Side-chain replacements in a nanobody against an S4 domain protein

The target is an RNA-binding S4 domain-containing protein.

Target sequence: MSNPEIEEIPIRDTMIRLGQLLKLANLVEDGVEATELIKNGLVKVNGEIDDRRGRQLHNGDTVTVNGQTVRVSAPQA

Starting nanobody, numbered sequentially along the chain: QVQLQESGGGLVQAGGSLRLSCAASGRTSSIDPMGWYRQAPGKEREFVATIEDTGSTNYADSVKGRFTISRDNAKNTVYLQMNSLKPEDTAVYYCAALVRSSSYSPGVRDSSLYWGQGTQVTVSS

All structures and binding effects described here come from computation rather than measurement.

The first trial makes T50V in the starting design, and predicted binding gets worse. Thr50, in the nanobody's CDR2, only grazes target Ile49. Valine has a similar shape with a methyl in place of the hydroxyl, so the hydroxyl may be useful, but the variant cannot be placed reliably enough to show how. The starting design remains the current lead.

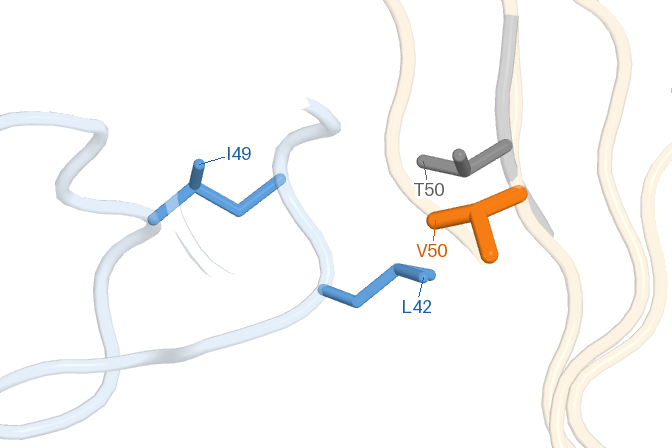
T50V beside target Leu42 and Ile49, with the old side chain gray, the new one orange and target residues blue. Only one of the repeated predictions is pictured each time, with dashes for its possible hydrogen bonds; the description keeps to bonds found in a majority of the models.

R100Y is likely to be highly detrimental to binding relative to the current lead, and is dropped. Arg100 in CDR3 makes only light contact with target Asn66 and Gln68, yet with tyrosine there the complex has no dependable arrangement. Such slight contacts do not explain so large a loss.

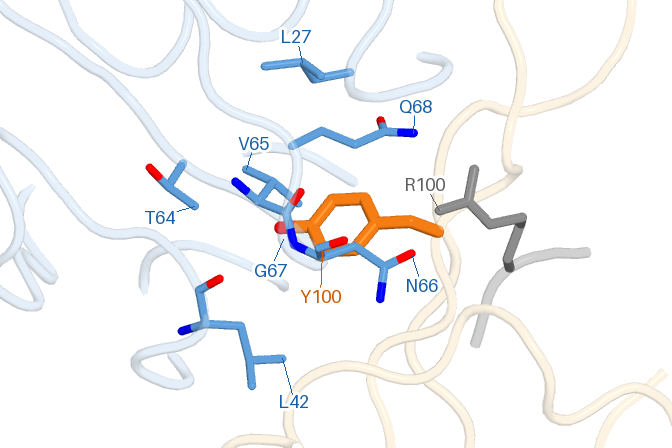
R100Y laid onto the earlier design's pose, near target Val65, Asn66, Gly67 and Gln68.

D32S amounts to a predicted setback and is not kept. Asp32 in CDR1 hydrogen-bonds to target Asn66 through its backbone, which serine could also do. The variant's placement is nevertheless uncertain, suggesting that the aspartate side chain helps indirectly, perhaps by shaping the loop.

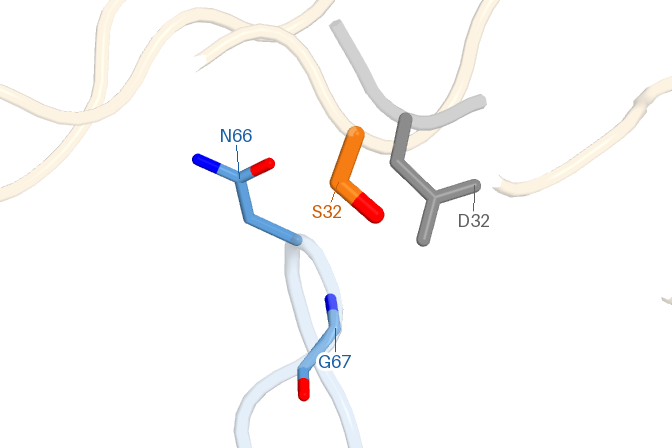
D32S beside target Asn66 and Gly67.

The takeaway for D32L is that modelled binding deteriorates, so Asp32 stays. Leucine is branched like aspartate but nonpolar, and no trustworthy structure shows whether the backbone bond to target Asn66 survives. Since neither serine nor leucine substitutes well, the carboxylate itself may matter.

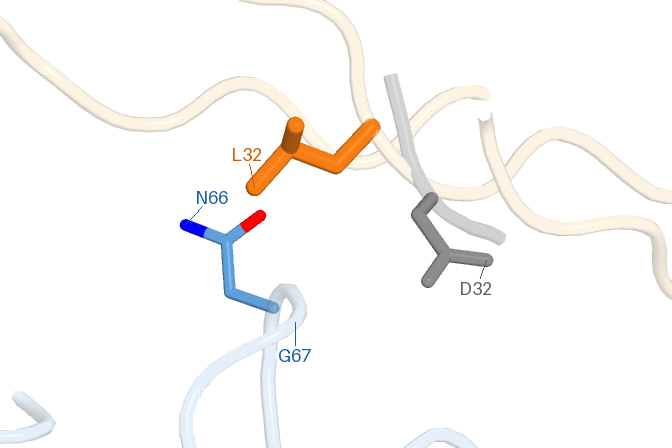
D32L beside target Asn66 and Gly67.

When it comes to R100T, predicted binding gets far worse, and the current lead stands. Threonine is much shorter than the arginine that brushes target Asn66 and Gln68, and its own contacts are unresolved. With tyrosine also faring badly, the position plausibly needs arginine's charge or flexible reach.

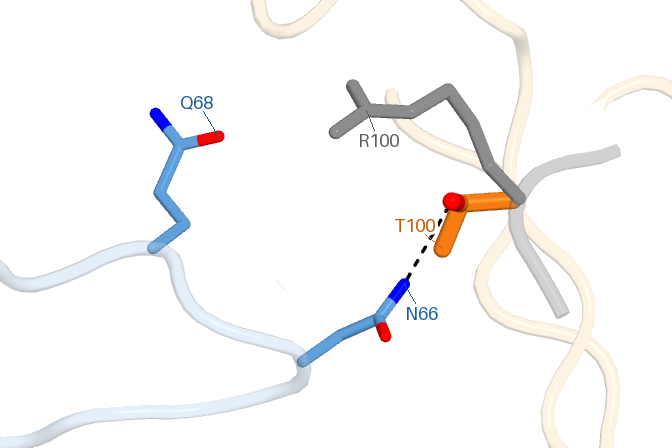
R100T with target Asn66 and Gln68.

L113N is likely to harm binding severely and is set aside. Leu113 in CDR3 rests against target Glu36, Leu37 and Leu42, whereas the asparagine variant finds no convincing fit. A polar amide is probably a poor partner for the target's leucines, which cannot repay it for shedding water.

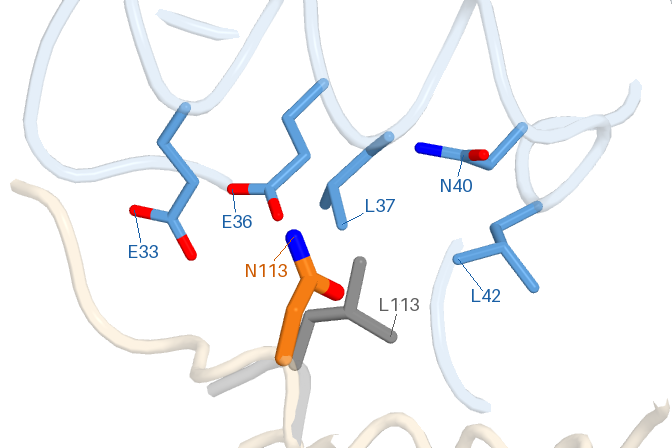
L113N laid onto the earlier design's pose, near target Glu36, Leu37, Asn40 and Leu42.

G107M+L113I is, in sum, a computed setback, and neither replacement is kept. In the current lead, CDR3 Gly107 just reaches target Asn26, and binder Leu113 lies against target Glu36, Leu37 and Leu42. The new contacts are uncertain. Methionine could restrict the loop, or isoleucine's branching could spoil the packing, but the trial cannot separate these effects.

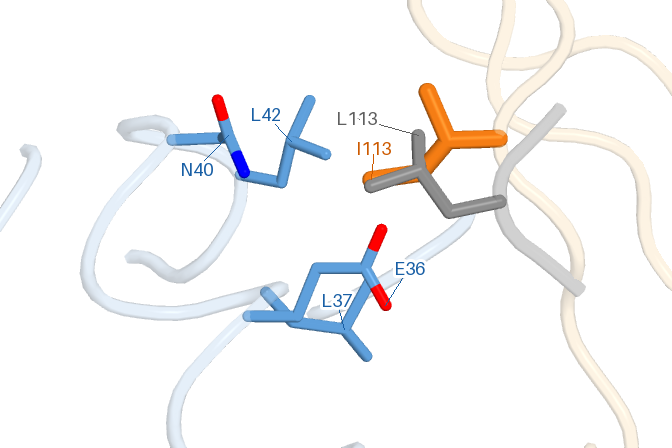
L113I with target Glu36, Leu37, Asn40 and Leu42.

For S111H, the upshot is that predicted binding improves. Ser111 in CDR3 only skims target Leu27, Glu33 and Asn66. Histidine hydrogen-bonds to the backbone of target Leu27 and settles against Leu27, Val65 and Asn66, while binder Glu52 gains packing against target Lys44. In this setting, a ring that can both fill space and form a hydrogen bond appears to help. The variant becomes the current lead.

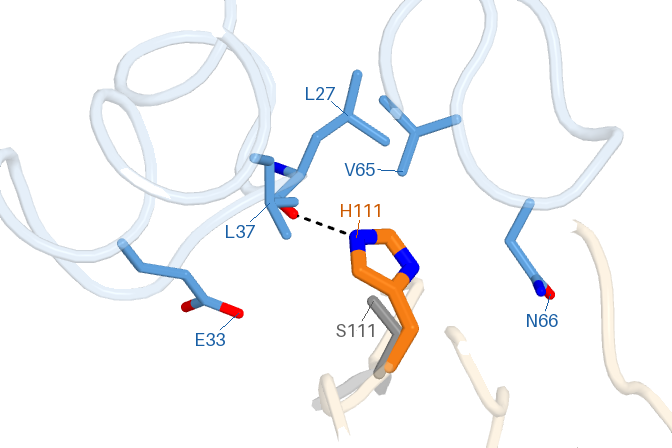
S111H among target Leu27, Glu33, Leu37, Val65 and Asn66.

With S30Y+L113Y, modelled binding gets much worse, and the pair is discarded. It removes CDR1 Ser30, which hydrogen-bonds to target Asn66, along with the binder leucine that meets target Glu36, Leu37 and Leu42. No reliable complex emerges. Either bulky ring might crowd its site, so the loss cannot be assigned to one.

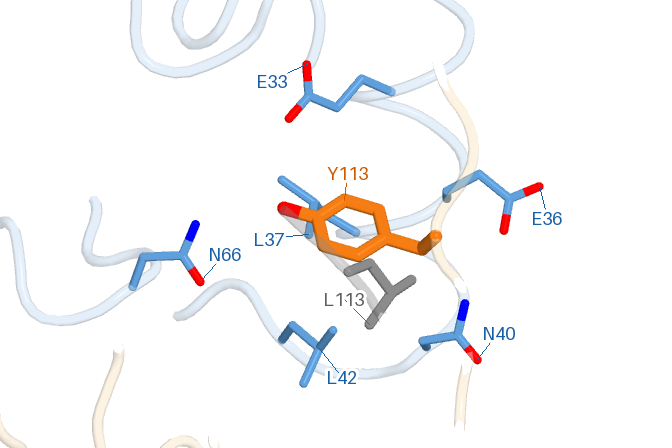
L113Y near target Glu36, Leu37, Asn40 and Leu42.

D110G is likely to benefit binding and joins His111 in the current lead. Asp110 in CDR3 has no lasting contact with the target, and glycine only grazes target Glu29 and Glu33. Removing a negative charge near these glutamates may relieve repulsion, or glycine may let the loop relax. Other binder residues adjust: Ser30 gains a backbone hydrogen bond to target Asn66, Leu98 trades its packing and backbone bond with Asn66 for packing against target Leu37 and Leu42, and His111 stops packing against target Leu27.

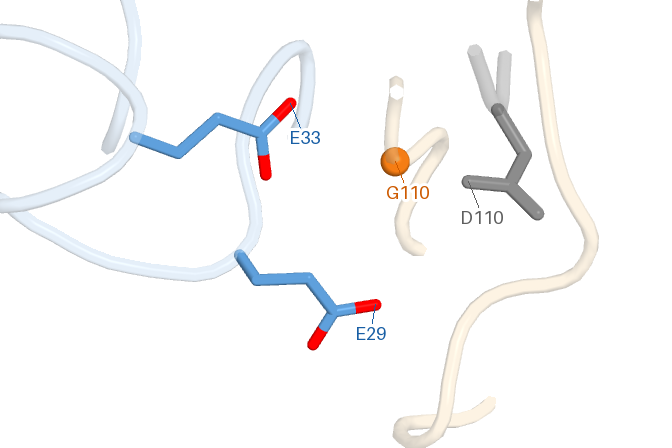
D110G near target Glu29 and Glu33.

S101K represents a predicted improvement and is carried forward. Ser101 in CDR3 has no regular partner on the target, but lysine lies along target Glu29 and forms a salt bridge with it. A long, positive side chain seems well matched to this acidic patch.

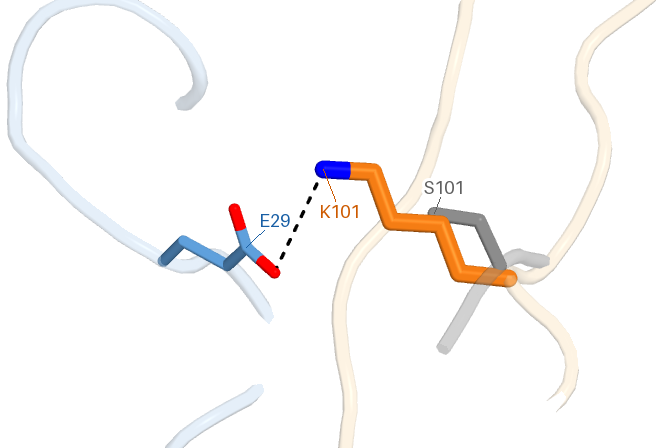
S101K beside target Glu29.

The takeaway for H111Y is that computed binding deteriorates, so the current lead keeps histidine. Binder His111 hydrogen-bonds to the backbone of target Leu27 and, through both side chain and backbone, to target Glu33. Tyrosine keeps the packing against target Val65 and Asn66 and adds Leu37 and Leu27, but retains only the hydrogen bond from its own backbone. The broader packing apparently fails to make up for the lost polar contacts.

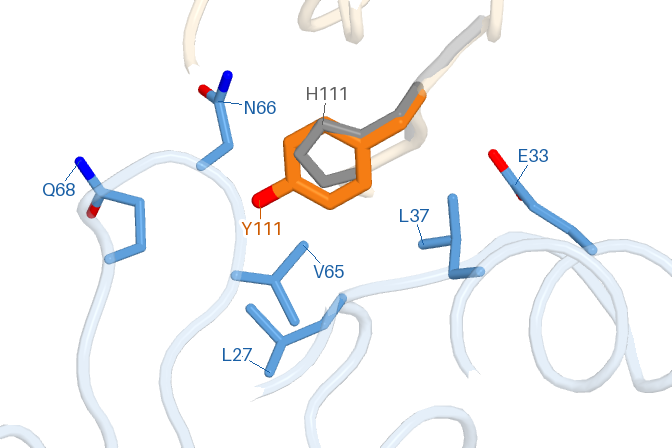
H111Y among target Leu27, Glu33, Leu37, Val65 and Asn66.

As for S56D+H111S, predicted binding gets better, and both replacements enter the current lead. CDR2 position 56 remains at the fringe of target Lys44, though aspartate may add some attraction. The restored binder Ser111 gives up histidine's wider contacts, sitting against target Asn66 and hydrogen-bonding to it. Elsewhere in the binder, Lys101 gains a salt bridge to target Glu33, Arg109 gains a backbone hydrogen bond to target Gln68, and Leu98 exchanges packing against target Leu42 for Asn66. Serine may suit the loop now that Gly110 and Lys101 are present, but neither replacement can be credited alone.

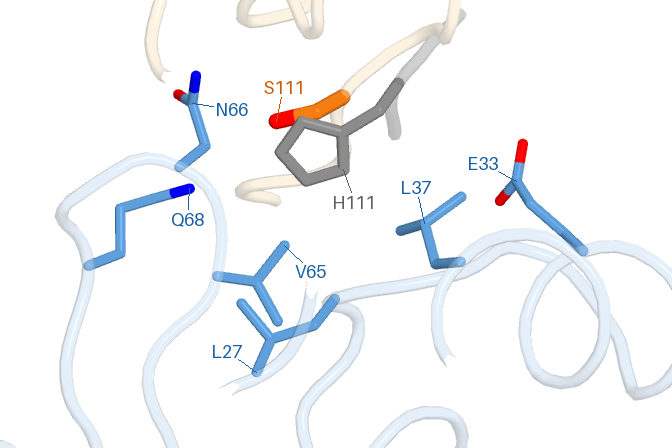
H111S among target Leu27, Glu33, Val65, Asn66 and Gln68.

L98Q is likely to be very damaging to binding and is rejected. Leu98 in CDR3 presses against target Leu37 and Asn66, with a backbone hydrogen bond to the latter. Glutamine keeps only the Asn66 packing, and the nanobody shifts. Binder Ser111 gains a hydrogen bond to target Glu36, but binder Ser30 and Asp32 lose contacts with Asn66, and Arg109 loses a salt bridge to target Glu7. Leucine's nonpolar contact probably helps hold the interface in register.

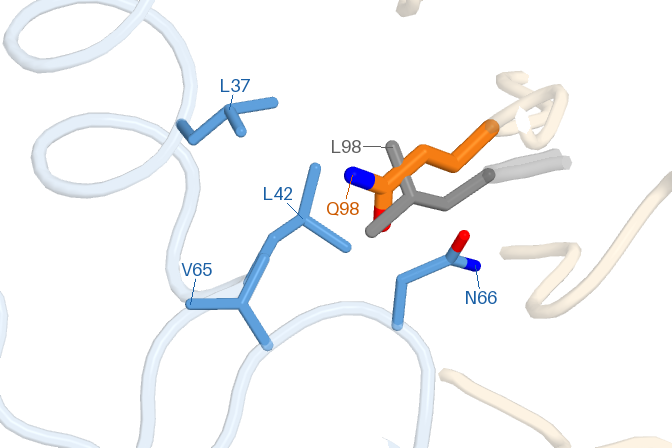
L98Q with target Leu37, Leu42, Val65 and Asn66.

S112T comes out as a neutral change in the predictions, and the current lead is unaltered. Neither serine nor threonine at this CDR3 position engages the target consistently, so the added methyl presumably has little to act on.

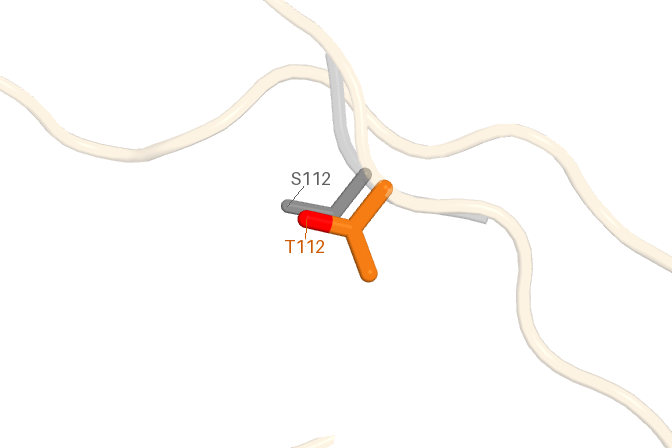
S112T, with no target residue close enough to be drawn.

When L113N is tried in the current lead, the result is that predicted binding deteriorates sharply. Binder Leu113 now contacts target Glu36 and Leu42, and asparagine again leaves the binding geometry undetermined. The gains elsewhere do not seem to lessen the need for this leucine, which stays.

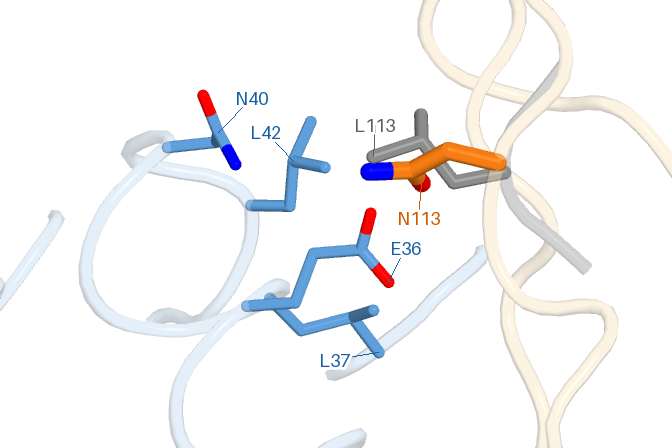
L113N laid onto the earlier design's pose, beside target Glu36, Leu37, Asn40 and Leu42.

In the case of V108K, expected binding stays about where it was, and valine is retained. Val108 in CDR3 has no persistent target contact, and lysine merely brushes target Asn26. Unlike binder Lys101 it forms no salt bridge, suggesting that added positive charge needs a well-placed partner.

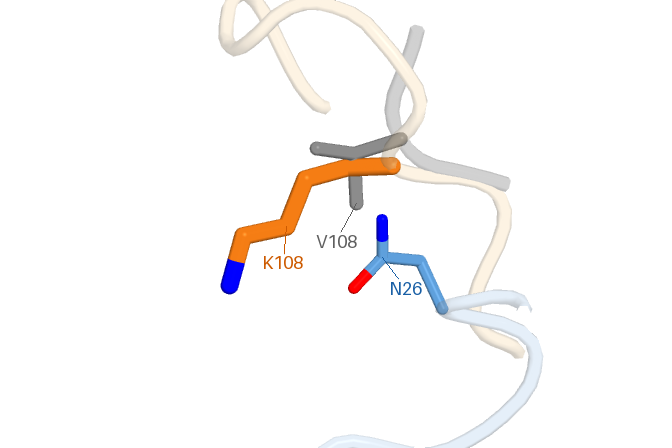
V108K beside target Asn26.

R109M is likely to be neutral for binding and is not adopted. Arg109 in CDR3, paired with target Glu29 and Glu33 in the starting design, now forms a salt bridge with target Glu7, hydrogen-bonds to the backbone of Ala25 and lies across Asn26, Leu27 and Gln68. Methionine preserves only the backbone hydrogen bond to target Gln68. New packing between binder Val108 and target Leu27 may compensate, but the contacts do not fully explain why so much can be lost so cheaply.

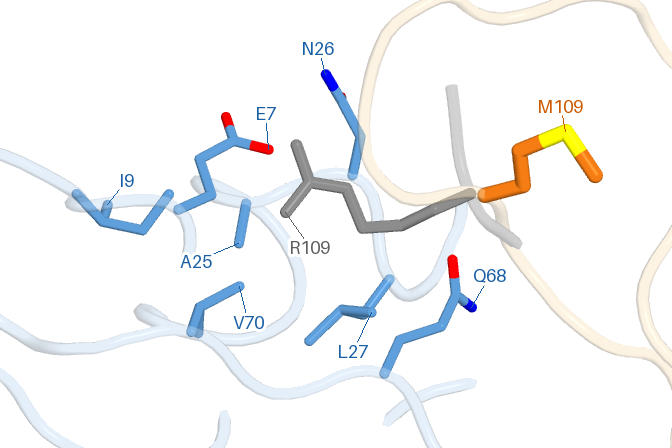
R109M near target Glu7, Ala25, Asn26, Leu27 and Gln68.

E52D+R100V adds up to a large predicted setback, and the current lead stands. In CDR2, aspartate maintains Glu52's salt bridge with target Lys44. Binder Arg100 by now hydrogen-bonds to the backbone and side chain of target Asn66 and leans on Gln68, whereas valine only rests against Asn66. Binder Ser30 also loses its backbone bond to Asn66, and Arg109 its salt bridge to target Glu7 and backbone bond to Gln68. In exchange, binder Leu98 reaches target Leu42, and the backbone of binder Ser111 bonds to target Glu33. The earlier losses at position 100 make R100V the likelier cause, although E52D is never tested alone.

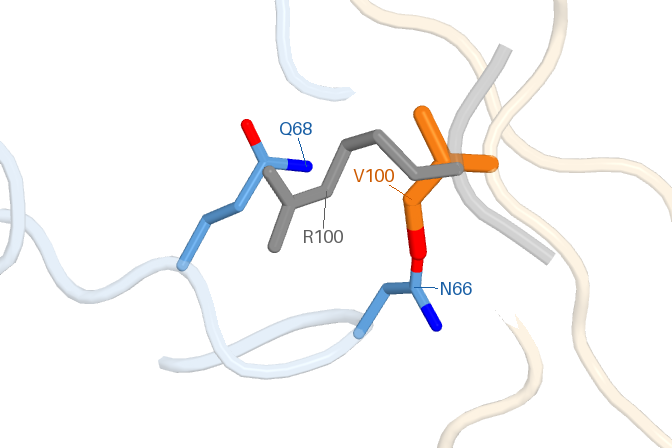
R100V with target Asn66 and Gln68.

The best design overall carries S56D+S101K+D110G, with position 111 back at serine. It is predicted to bind far better than the starting design, through a confidently modelled interface.

Final sequence: QVQLQESGGGLVQAGGSLRLSCAASGRTSSIDPMGWYRQAPGKEREFVATIEDTGDTNYADSVKGRFTISRDNAKNTVYLQMNSLKPEDTAVYYCAALVRKSSYSPGVRGSSLYWGQGTQVTVSS

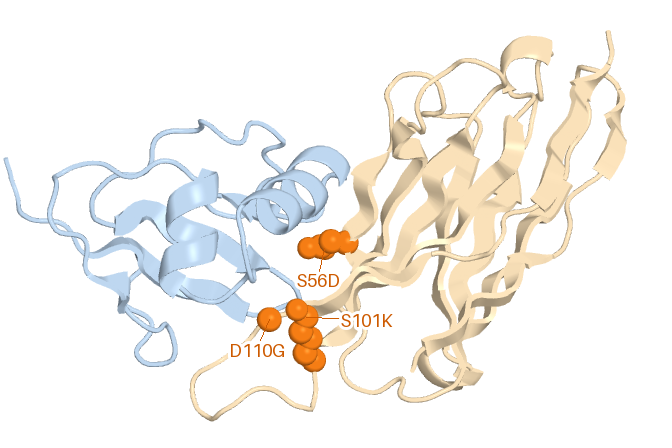
The whole final complex, with the target pale blue, the binder pale orange and side chains that differ from the start as orange spheres.

For this target, the predictions favor a binder that combines nonpolar packing around target Leu37 and Leu42 with hydrogen bonds around target Asn66. Binder Leu98 and Leu113 supply the packing. Binder Arg100, Ser111 and the backbones of Ser30, Asp32 and Leu98 supply the hydrogen bonds, with arginine at 100 and aspartate at 32 preferred over every alternative tried. Around this center, binder Glu52 pairs with target Lys44, binder Tyr37 and Trp115 meet target Asn40, and binder Pro33 and Asn58 touch target Leu42 and Ile49 respectively, though no trial isolates these contacts.

Near target Glu29 and Glu33, the predictions favor lysine at binder position 101 and glycine over aspartate at 110. Asp56 is supported only together with Ser111, and the best choice at 111 may depend on the surrounding loop. Positions 108, 109 and 112 tolerate the replacements tried without gaining from them. The changes to avoid are polar amides at 98 or 113, the loss of Arg100 or Asp32, valine at 50, and tyrosine in place of histidine at 111.